Interviewer: The target is a DUF736 domain-containing protein from Alphaproteobacteria, possibly just one domain of it. Its sequence is: MIRGTFTTTDRGYTGEIRSFGVREQVELRRVEGKDNDKAPDFRIHPADDDRIDYGAAWAKISKENRPYVSFKLTLLGGTPVYLRLFENETTPGIYELVSD

The starting design is a 93-residue minibinder: GKKYKSETVTLNVDPGGEDMSASKLRRIIKAYAKKELGKDLSPRQAELRGGKVIFRVFPKSASPEDPDALPVLKVTIDPKKPGWVFIVQEFNQ

Folding the sequences together gives this model.
């Protein structure tokens, strides 16, 4: 089970991904964004090293009219993990990472 | 003091049975700018805040790699409003 808690920064989002007792500090860094759906809106990095690439993310609006960030997280040697980042409706400014 | 001219615009948005992507929203904003403002603009970067999606919109001529480039519009999309209200803010120069 993977969870996470994020807040906004000038360059995107920063926060923590938690899985099986492991905690990892990460940054979502905003990128240009393009007119095609395959180009990501964010790249995912460890908070302290932007040369390491954990994956990509896309900004979307769900069918329930909720904006979210769709993660394609590729950790060491693994199949991609898909997650969604939503703003907490009761705690504005806090974003929660949940399973897709 | 903000030096914006703000206008609320309702644009036709059809998600097509799928979640709406930021890239499709960029295409909608780009088409609006060309048709209604007569400008070739490039919506960039997506920010999600307060249940809304926000784009900073730049002149097409502005380099994407230029950290000093200034946006000419800020477009805020509120999907909670009927028809998905777009709030267009022009930066005064």
């Amino acid at each position: 089970m993977i969870r996470g808690t994020f807040t906004t920064t000038d360059r995107g989002y920063t926060g923590e991904i938690r899985s099986f007792g492991v905690r990892e500090q990460v940054e979502l860094r905003r990128v240009e964004g393009k007119d095609n759906d395959k180009a990501p809106d964010f790249r995912i990095h460890p908070a302290d090293d932007d040369r390491i690439d954990y994956g990509a993310a896309w900004a979307k609006i769900s069918k329930e009219n909720r904006p979210y960030v769709s993660f394609k997280l590729t950790l060491l040697g693994g199949t991609p993990v898909y997650l969604r980042l939503f703003e907490n409706e009761t705690t504005p400014g806090i974003y929660e990472l949940v399973s897709d | 003091g903000k030096k914006y001219k703000s206008e609320t615009v309702t644009l036709n948005v059809d998600p097509g049975g799928e979640d709406m992507s930021a890239s499709k929203l960029r295409r909608i904003i780009k088409a609006y700018a060309k048709k209604e403002l007569g400008k070739d603009l490039s919506p960039r970067q997506a920010e999600l805040r307060g249940g809304k999606v926000i784009f900073r919109v730049f002149p097409k001529s502005a380099s994407p790699e230029d950290p000093d480039a200034l946006p000419v519009l800020k477009v805020t999309i509120d999907p909670k409003k009927p028809g998905w209200v777009f709030i267009v803010q022009e930066f005064n120069q």

Where does it sit?

Designer: Across strands bearing the target's Phe42, Ala59, Ile61, Pro67 and Tyr68, and beside an acidic loop with Glu32, Asp35 and Asp37. Every structure and outcome here is computed, and none has been confirmed by experiment.

Interviewer: With that design as the baseline, would the mutations Gln45Asn + Ala46Val strengthen the binder's grip?

Designer: Yes, predicted binding strengthens. In a binder loop, Asn45 trades packing against target Arg30 for backbone and side-chain hydrogen bonds to Glu32. Where alanine made little contact, Val46 rests on target Phe42 and Ala59, and its backbone bonds to Arg30. It plausibly fills a hydrophobic gap, though neither mutation is isolated. Both enter the baseline.

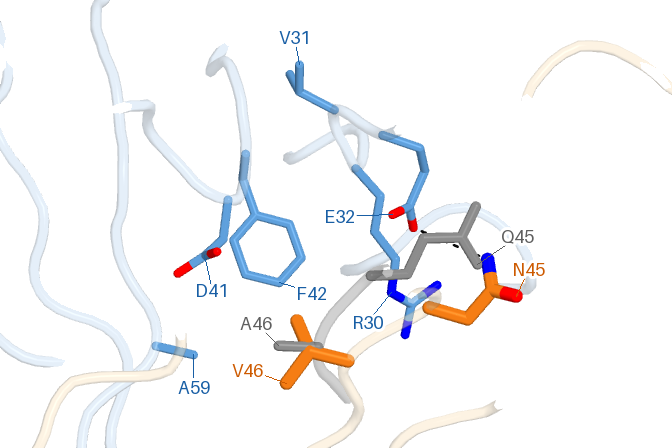
Gln45Asn + Ala46Val, old side chains gray and new ones orange, with target Arg30, Glu32, Phe42 and Ala59 in blue. Only one of the repeated predictions is pictured each time, with dashes for its possible hydrogen bonds; the text counts only contacts that most of the models share.

Interviewer: What does Arg26Tyr + Pro64Asn do to target engagement?

Designer: It probably weakens it, by the prediction. Arg26, on the binder's helix, loses its salt bridge to target Asp41, and binder Lys30 loses its own to Asp35. Asn64 lies against target Glu32 as proline did, so lost charge pairing is the likelier cause. The baseline stays.

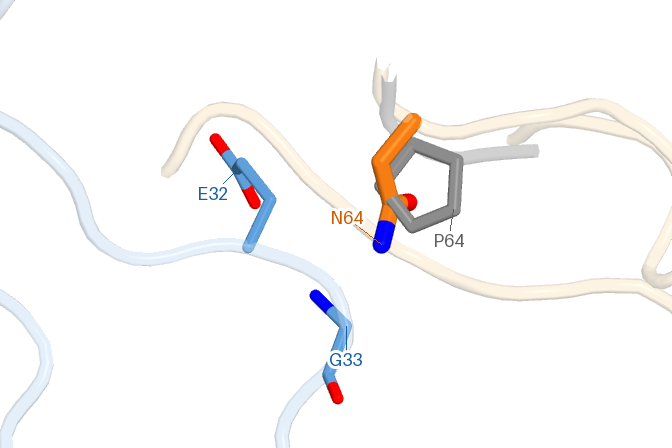
Pro64Asn beside target Glu32 and Gly33.

Interviewer: Is Ser23Asp + Lys60Ala tighter or looser than the baseline?

Designer: Neither; predicted affinity is similar, and ties are not carried forward. On the helix, Asp23 gains a salt bridge to target Lys34 but sits near the negative Asp41, effects that may cancel. Binder position 60 makes no steady contact either way.

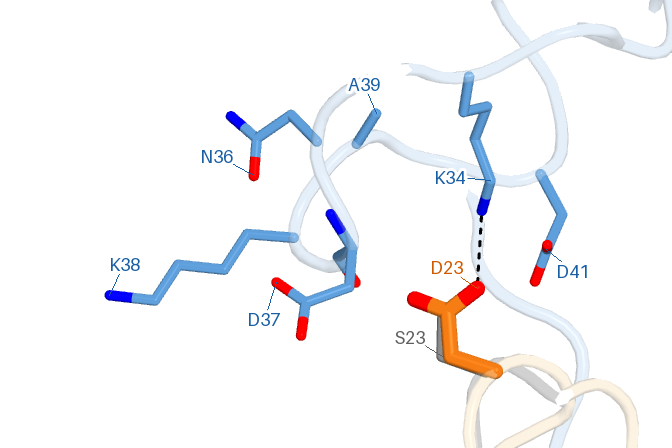
Ser23Asp with target Lys34, Asp37 and Asp41.

Interviewer: With Ser23Asp + Val46Ile, would the binder hold on more firmly?

Designer: No, about as firmly in the model. Asp23 brings the same mix of attraction and repulsion. Ile46 keeps valine's contacts with target Arg30 and Phe42 but leaves Ala59.

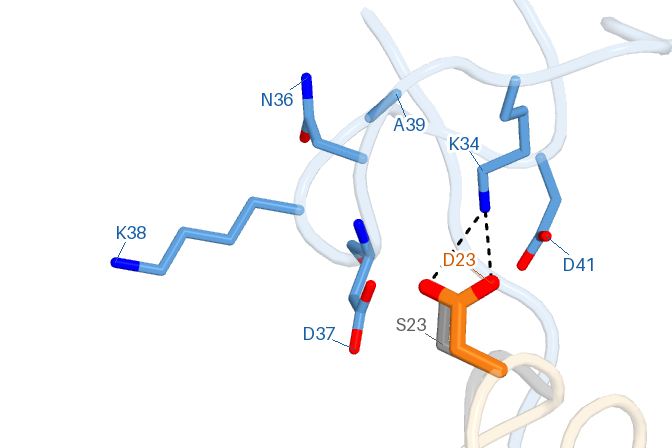
Ser23Asp among target Lys34, Asn36, Asp37 and Asp41.

Interviewer: Would Ala22Leu + Trp84Tyr strengthen the grip?

Designer: No, predicted binding stays roughly where it was. Leu22, on the helix, keeps the backbone bond to target Ala59 and reaches Lys60. In a loop, Tyr84 still covers target Ile61 but lacks tryptophan's hydrogen bond to Asn65. Binder Val46 also loses its packing, so gains and losses may balance.

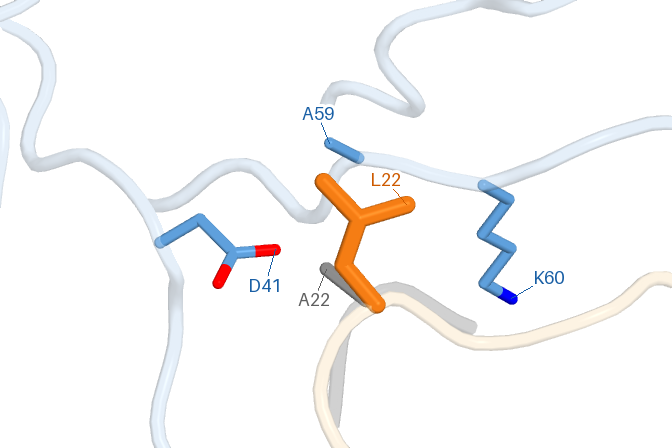
Ala22Leu with target Asp41, Ala59 and Lys60.

Interviewer: Predict the consequence of Ser21Met + Ala22Leu.

Designer: Weaker engagement is expected. Loop residue Ser21 only grazed the target, whereas Met21 lies against its Trp58 and Lys60, and Leu22 adds its Lys60 and Ile61. Binder Val46, however, comes off target Ala59. The extra bulk may disturb how the binder seats, but the contacts don't settle it. Neither mutation is kept.

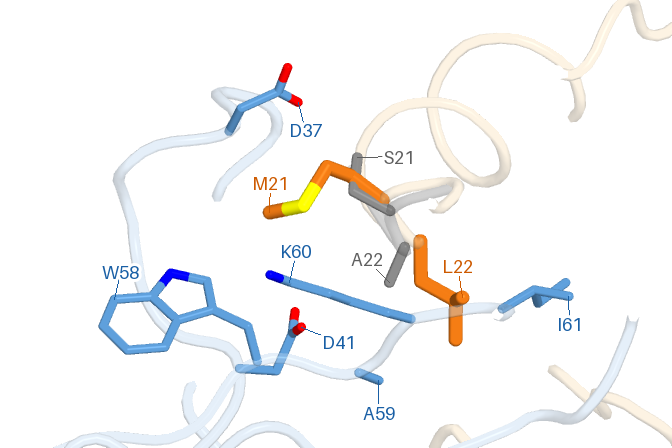
Ser21Met + Ala22Leu with target Trp58, Ala59, Lys60 and Ile61.

Interviewer: Is Arg27Ala + Arg44Tyr a tighter or a looser binder?

Designer: Far looser, as predicted, so it is dropped. Ala27 removes the helix's salt bridge to target Asp37. On a strand, Tyr44 scarcely reaches target Glu32, where arginine packed, and binder Asn45 loses its bonds to that glutamate. The acidic loop seems to favor positive partners, though this trial cannot apportion the loss.

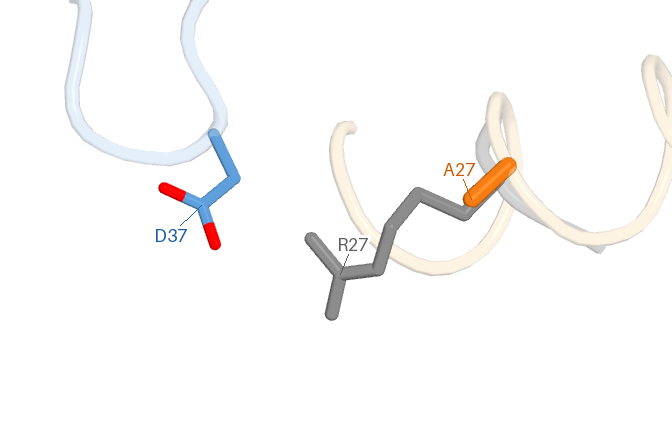
Arg27Ala opposite target Asp37.

Interviewer: Would a binder carrying Val46Ile + Trp84Phe hold on more firmly?

Designer: Yes, more firmly in the model. Ile46 keeps target Arg30 and Phe42, while Phe84 stays on Ile61 without the bond to Asn65. The new contacts arise elsewhere: binder Asp19, Met20 and Ser23 gain interactions with target Lys60, Ile61 and Asp37, respectively. Better overall seating is a reasonable inference, with neither mutation credited alone. Both join the baseline.

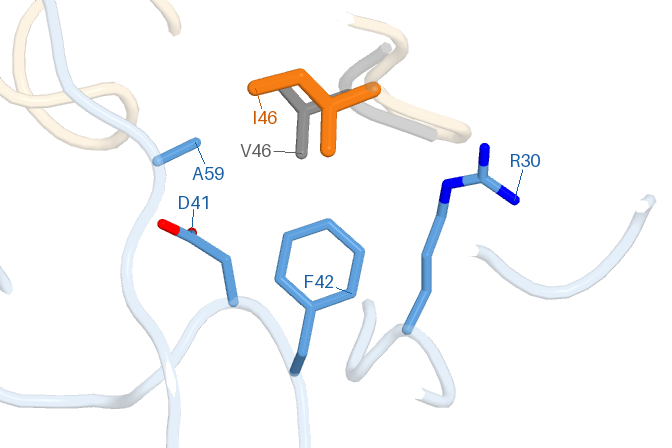
Val46Ile with target Arg30, Asp41, Phe42 and Ala59.

Interviewer: What follows for engagement from Ala22Leu + Arg49Ala?

Designer: It is predicted to weaken, so the baseline stands. Leu22 touches more of the target but loses the backbone bond to Ala59, and binder Gly17 loses its bond to target Lys63. Strand position 49 is peripheral with either residue. Leucine at 22 has tied or lost in every pairing, suggesting that bulk buys nothing there.

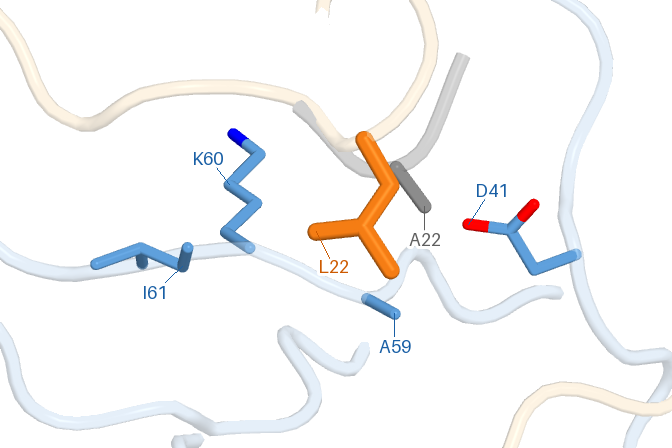
Ala22Leu beside target Ala59, Lys60 and Ile61.

Interviewer: Is Glu18Lys + Lys80Arg tighter or looser?

Designer: Neither; computed affinity about matches the baseline. Before and after, these loop positions merely brush target Lys63 and Asn65, respectively, which may be why even a charge reversal is tolerated.

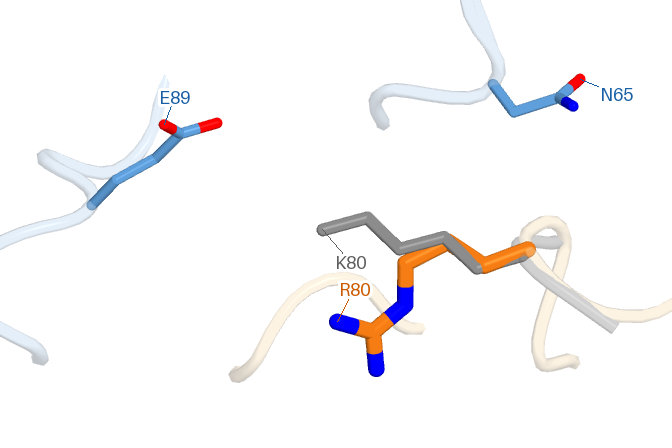
Lys80Arg near target Asn65 and Glu89.

Interviewer: Would Asn45Gln + Gly50Asn give a firmer hold?

Designer: No, the predicted hold is much as before. Gln45 loses the side-chain bond to target Glu32 but keeps the backbone one. Loop position 50 bonds to target Glu87 through its backbone, which asparagine also supplies.

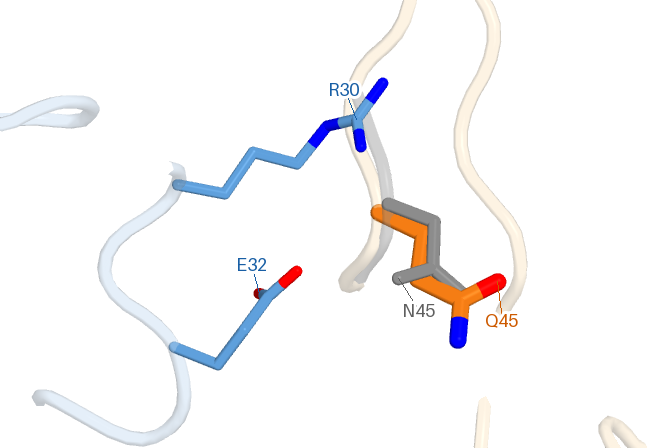
Asn45Gln with target Arg30 and Glu32.

Interviewer: Would Ser23Asp + Asn45Gln strengthen binding?

Designer: No, modelled binding hardly moves. Asp23 exchanges serine's hydrogen bond to target Asp37 for a salt bridge to Lys34, with the like charges of Asp37 and Asp41 nearby. Gln45 again keeps only its backbone bond, suggesting that asparagine's extra bond is dispensable.

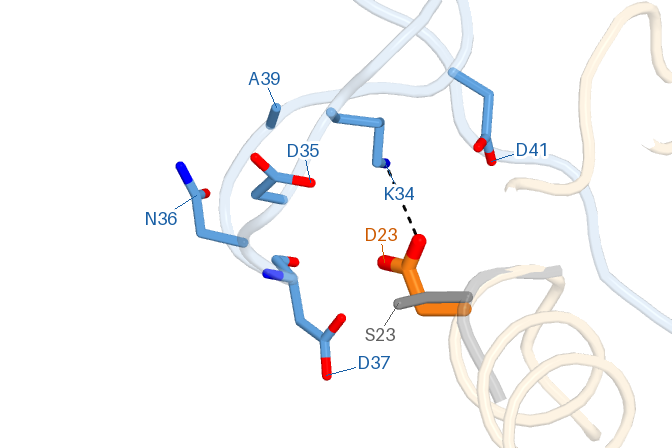
Ser23Asp with target Lys34, Asp35, Asp37 and Asp41.

Interviewer: What do you predict for Met20Val + Gly50Asn?

Designer: Probably no change in computed engagement. In its loop, Val20 gives up methionine's packing against target Ile61, but the two backbones stay hydrogen bonded. Asn50 likewise preserves the bond to target Glu87. The backbone seems to matter most at both positions.

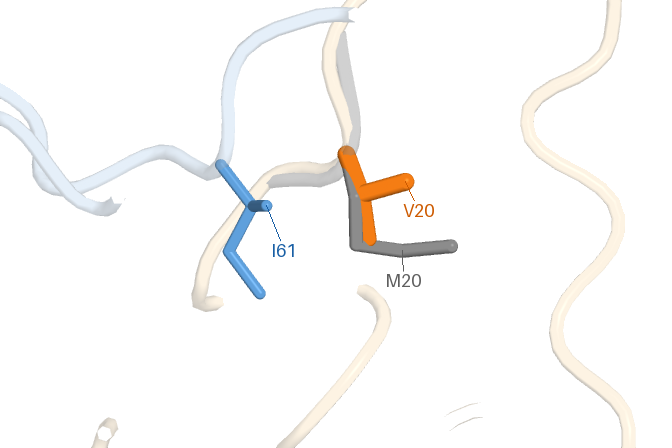
Met20Val beside target Ile61.

Interviewer: Relative to the baseline, is Tyr4Lys + Lys24Glu tighter or looser?

Designer: Neither, according to the prediction. Binder position 4, on the first strand, and position 24, on the helix, have no lasting contact with the target before or after.

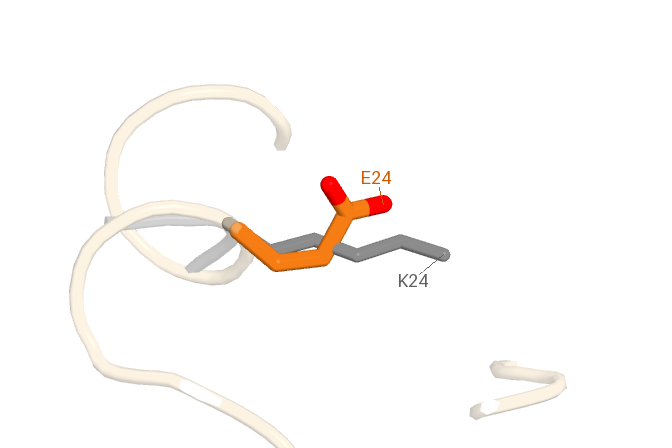
Lys24Glu, with no target residue close enough to draw.

Interviewer: With Ile46Leu + Pro64Ser, would the hold be firmer?

Designer: No, it is expected to be about as firm. Leu46 keeps target Arg30 and Phe42 and adds Asp41 and Ala59, while loop residue Ser64 largely loses proline's contact with target Glu32. These may offset each other, or both may matter little.

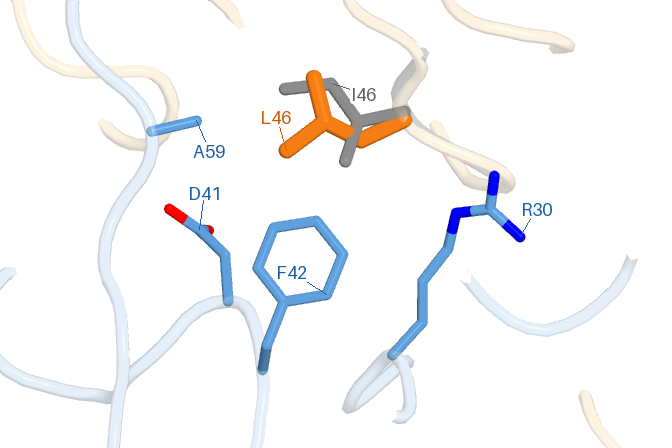
Ile46Leu with target Arg30, Asp41, Phe42 and Ala59.

Interviewer: Would Arg27Lys + Lys52Arg strengthen the grip?

Designer: No, predicted binding stays level. Lys27 preserves the salt bridge to target Asp37, so either positive side chain appears to serve. Strand position 52 only skims target Pro67 in both forms.

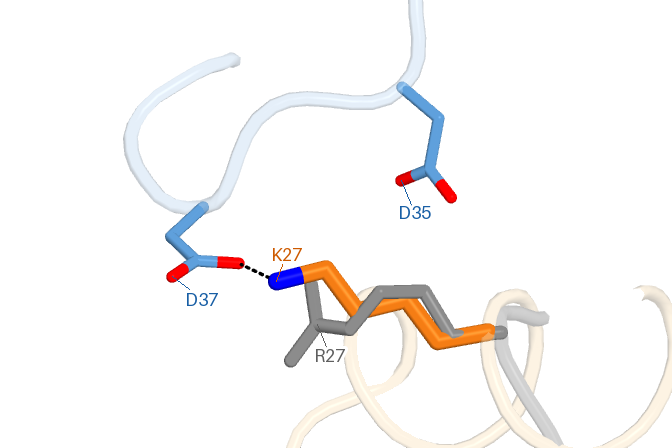
Arg27Lys with target Asp35 and Asp37.

Interviewer: How does Met20Phe + Lys80Arg affect engagement?

Designer: Little change is predicted. Phe20 retains the backbone bond to target Ile61 but loses the packing. Arg80, where lysine hardly touched, now pairs with target Glu89 while approaching the positive Arg66, possibly an even trade.

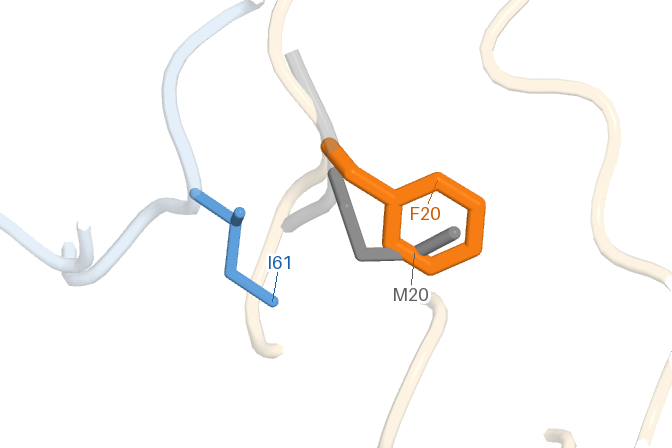
Met20Phe beside target Ile61.

Interviewer: Which design comes out best overall?

Designer: The one carrying Gln45Asn + Ala46Ile + Trp84Phe. It is predicted to bind far better than the start, and its interface is modelled with confidence: GKKYKSETVTLNVDPGGEDMSASKLRRIIKAYAKKELGKDLSPRNIELRGGKVIFRVFPKSASPEDPDALPVLKVTIDPKKPGFVFIVQEFNQ

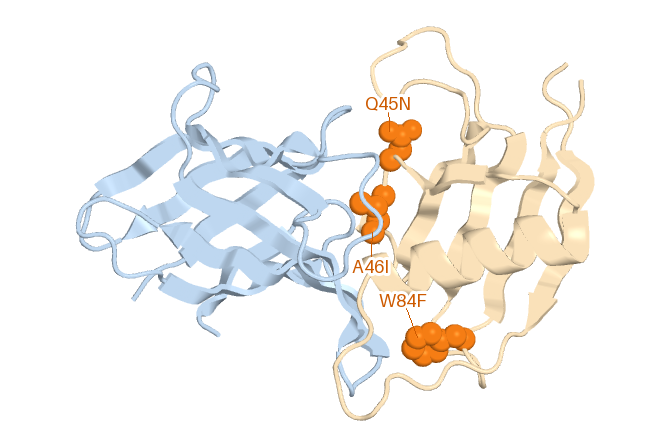
The final complex, target pale blue and binder pale orange, with the side chains of Gln45Asn + Ala46Ile + Trp84Phe as orange spheres.

Interviewer: So what does this target want from a binder?

Designer: The predictions favor hydrophobic cover for its strands and positive charge for its acidic patch, though paired mutations make each assignment an inference. Binder position 46 suits valine, isoleucine or leucine against target Phe42. Position 84 suits an aromatic ring on target Ile61, phenylalanine in the best design. Binder Asp19, Leu48, Val53 and Pro79 add packing around target Ile61, Pro67 and Tyr68, but no trial varies them.

Binder positions 20, 22, 45 and 50 supply backbone hydrogen bonds. Of these, 20, 45 and 50 tolerate the substitutions tried, while 22 is safest as alanine. Binder Arg26, arginine or lysine at 27, Lys30 and Arg44 meet target Asp41, Asp37, Asp35 and Glu32, respectively. The predictions argue against removing those charges or crowding positions 21 and 22, and they show no gain from aspartate at 23 or from charge swaps outside the main interface.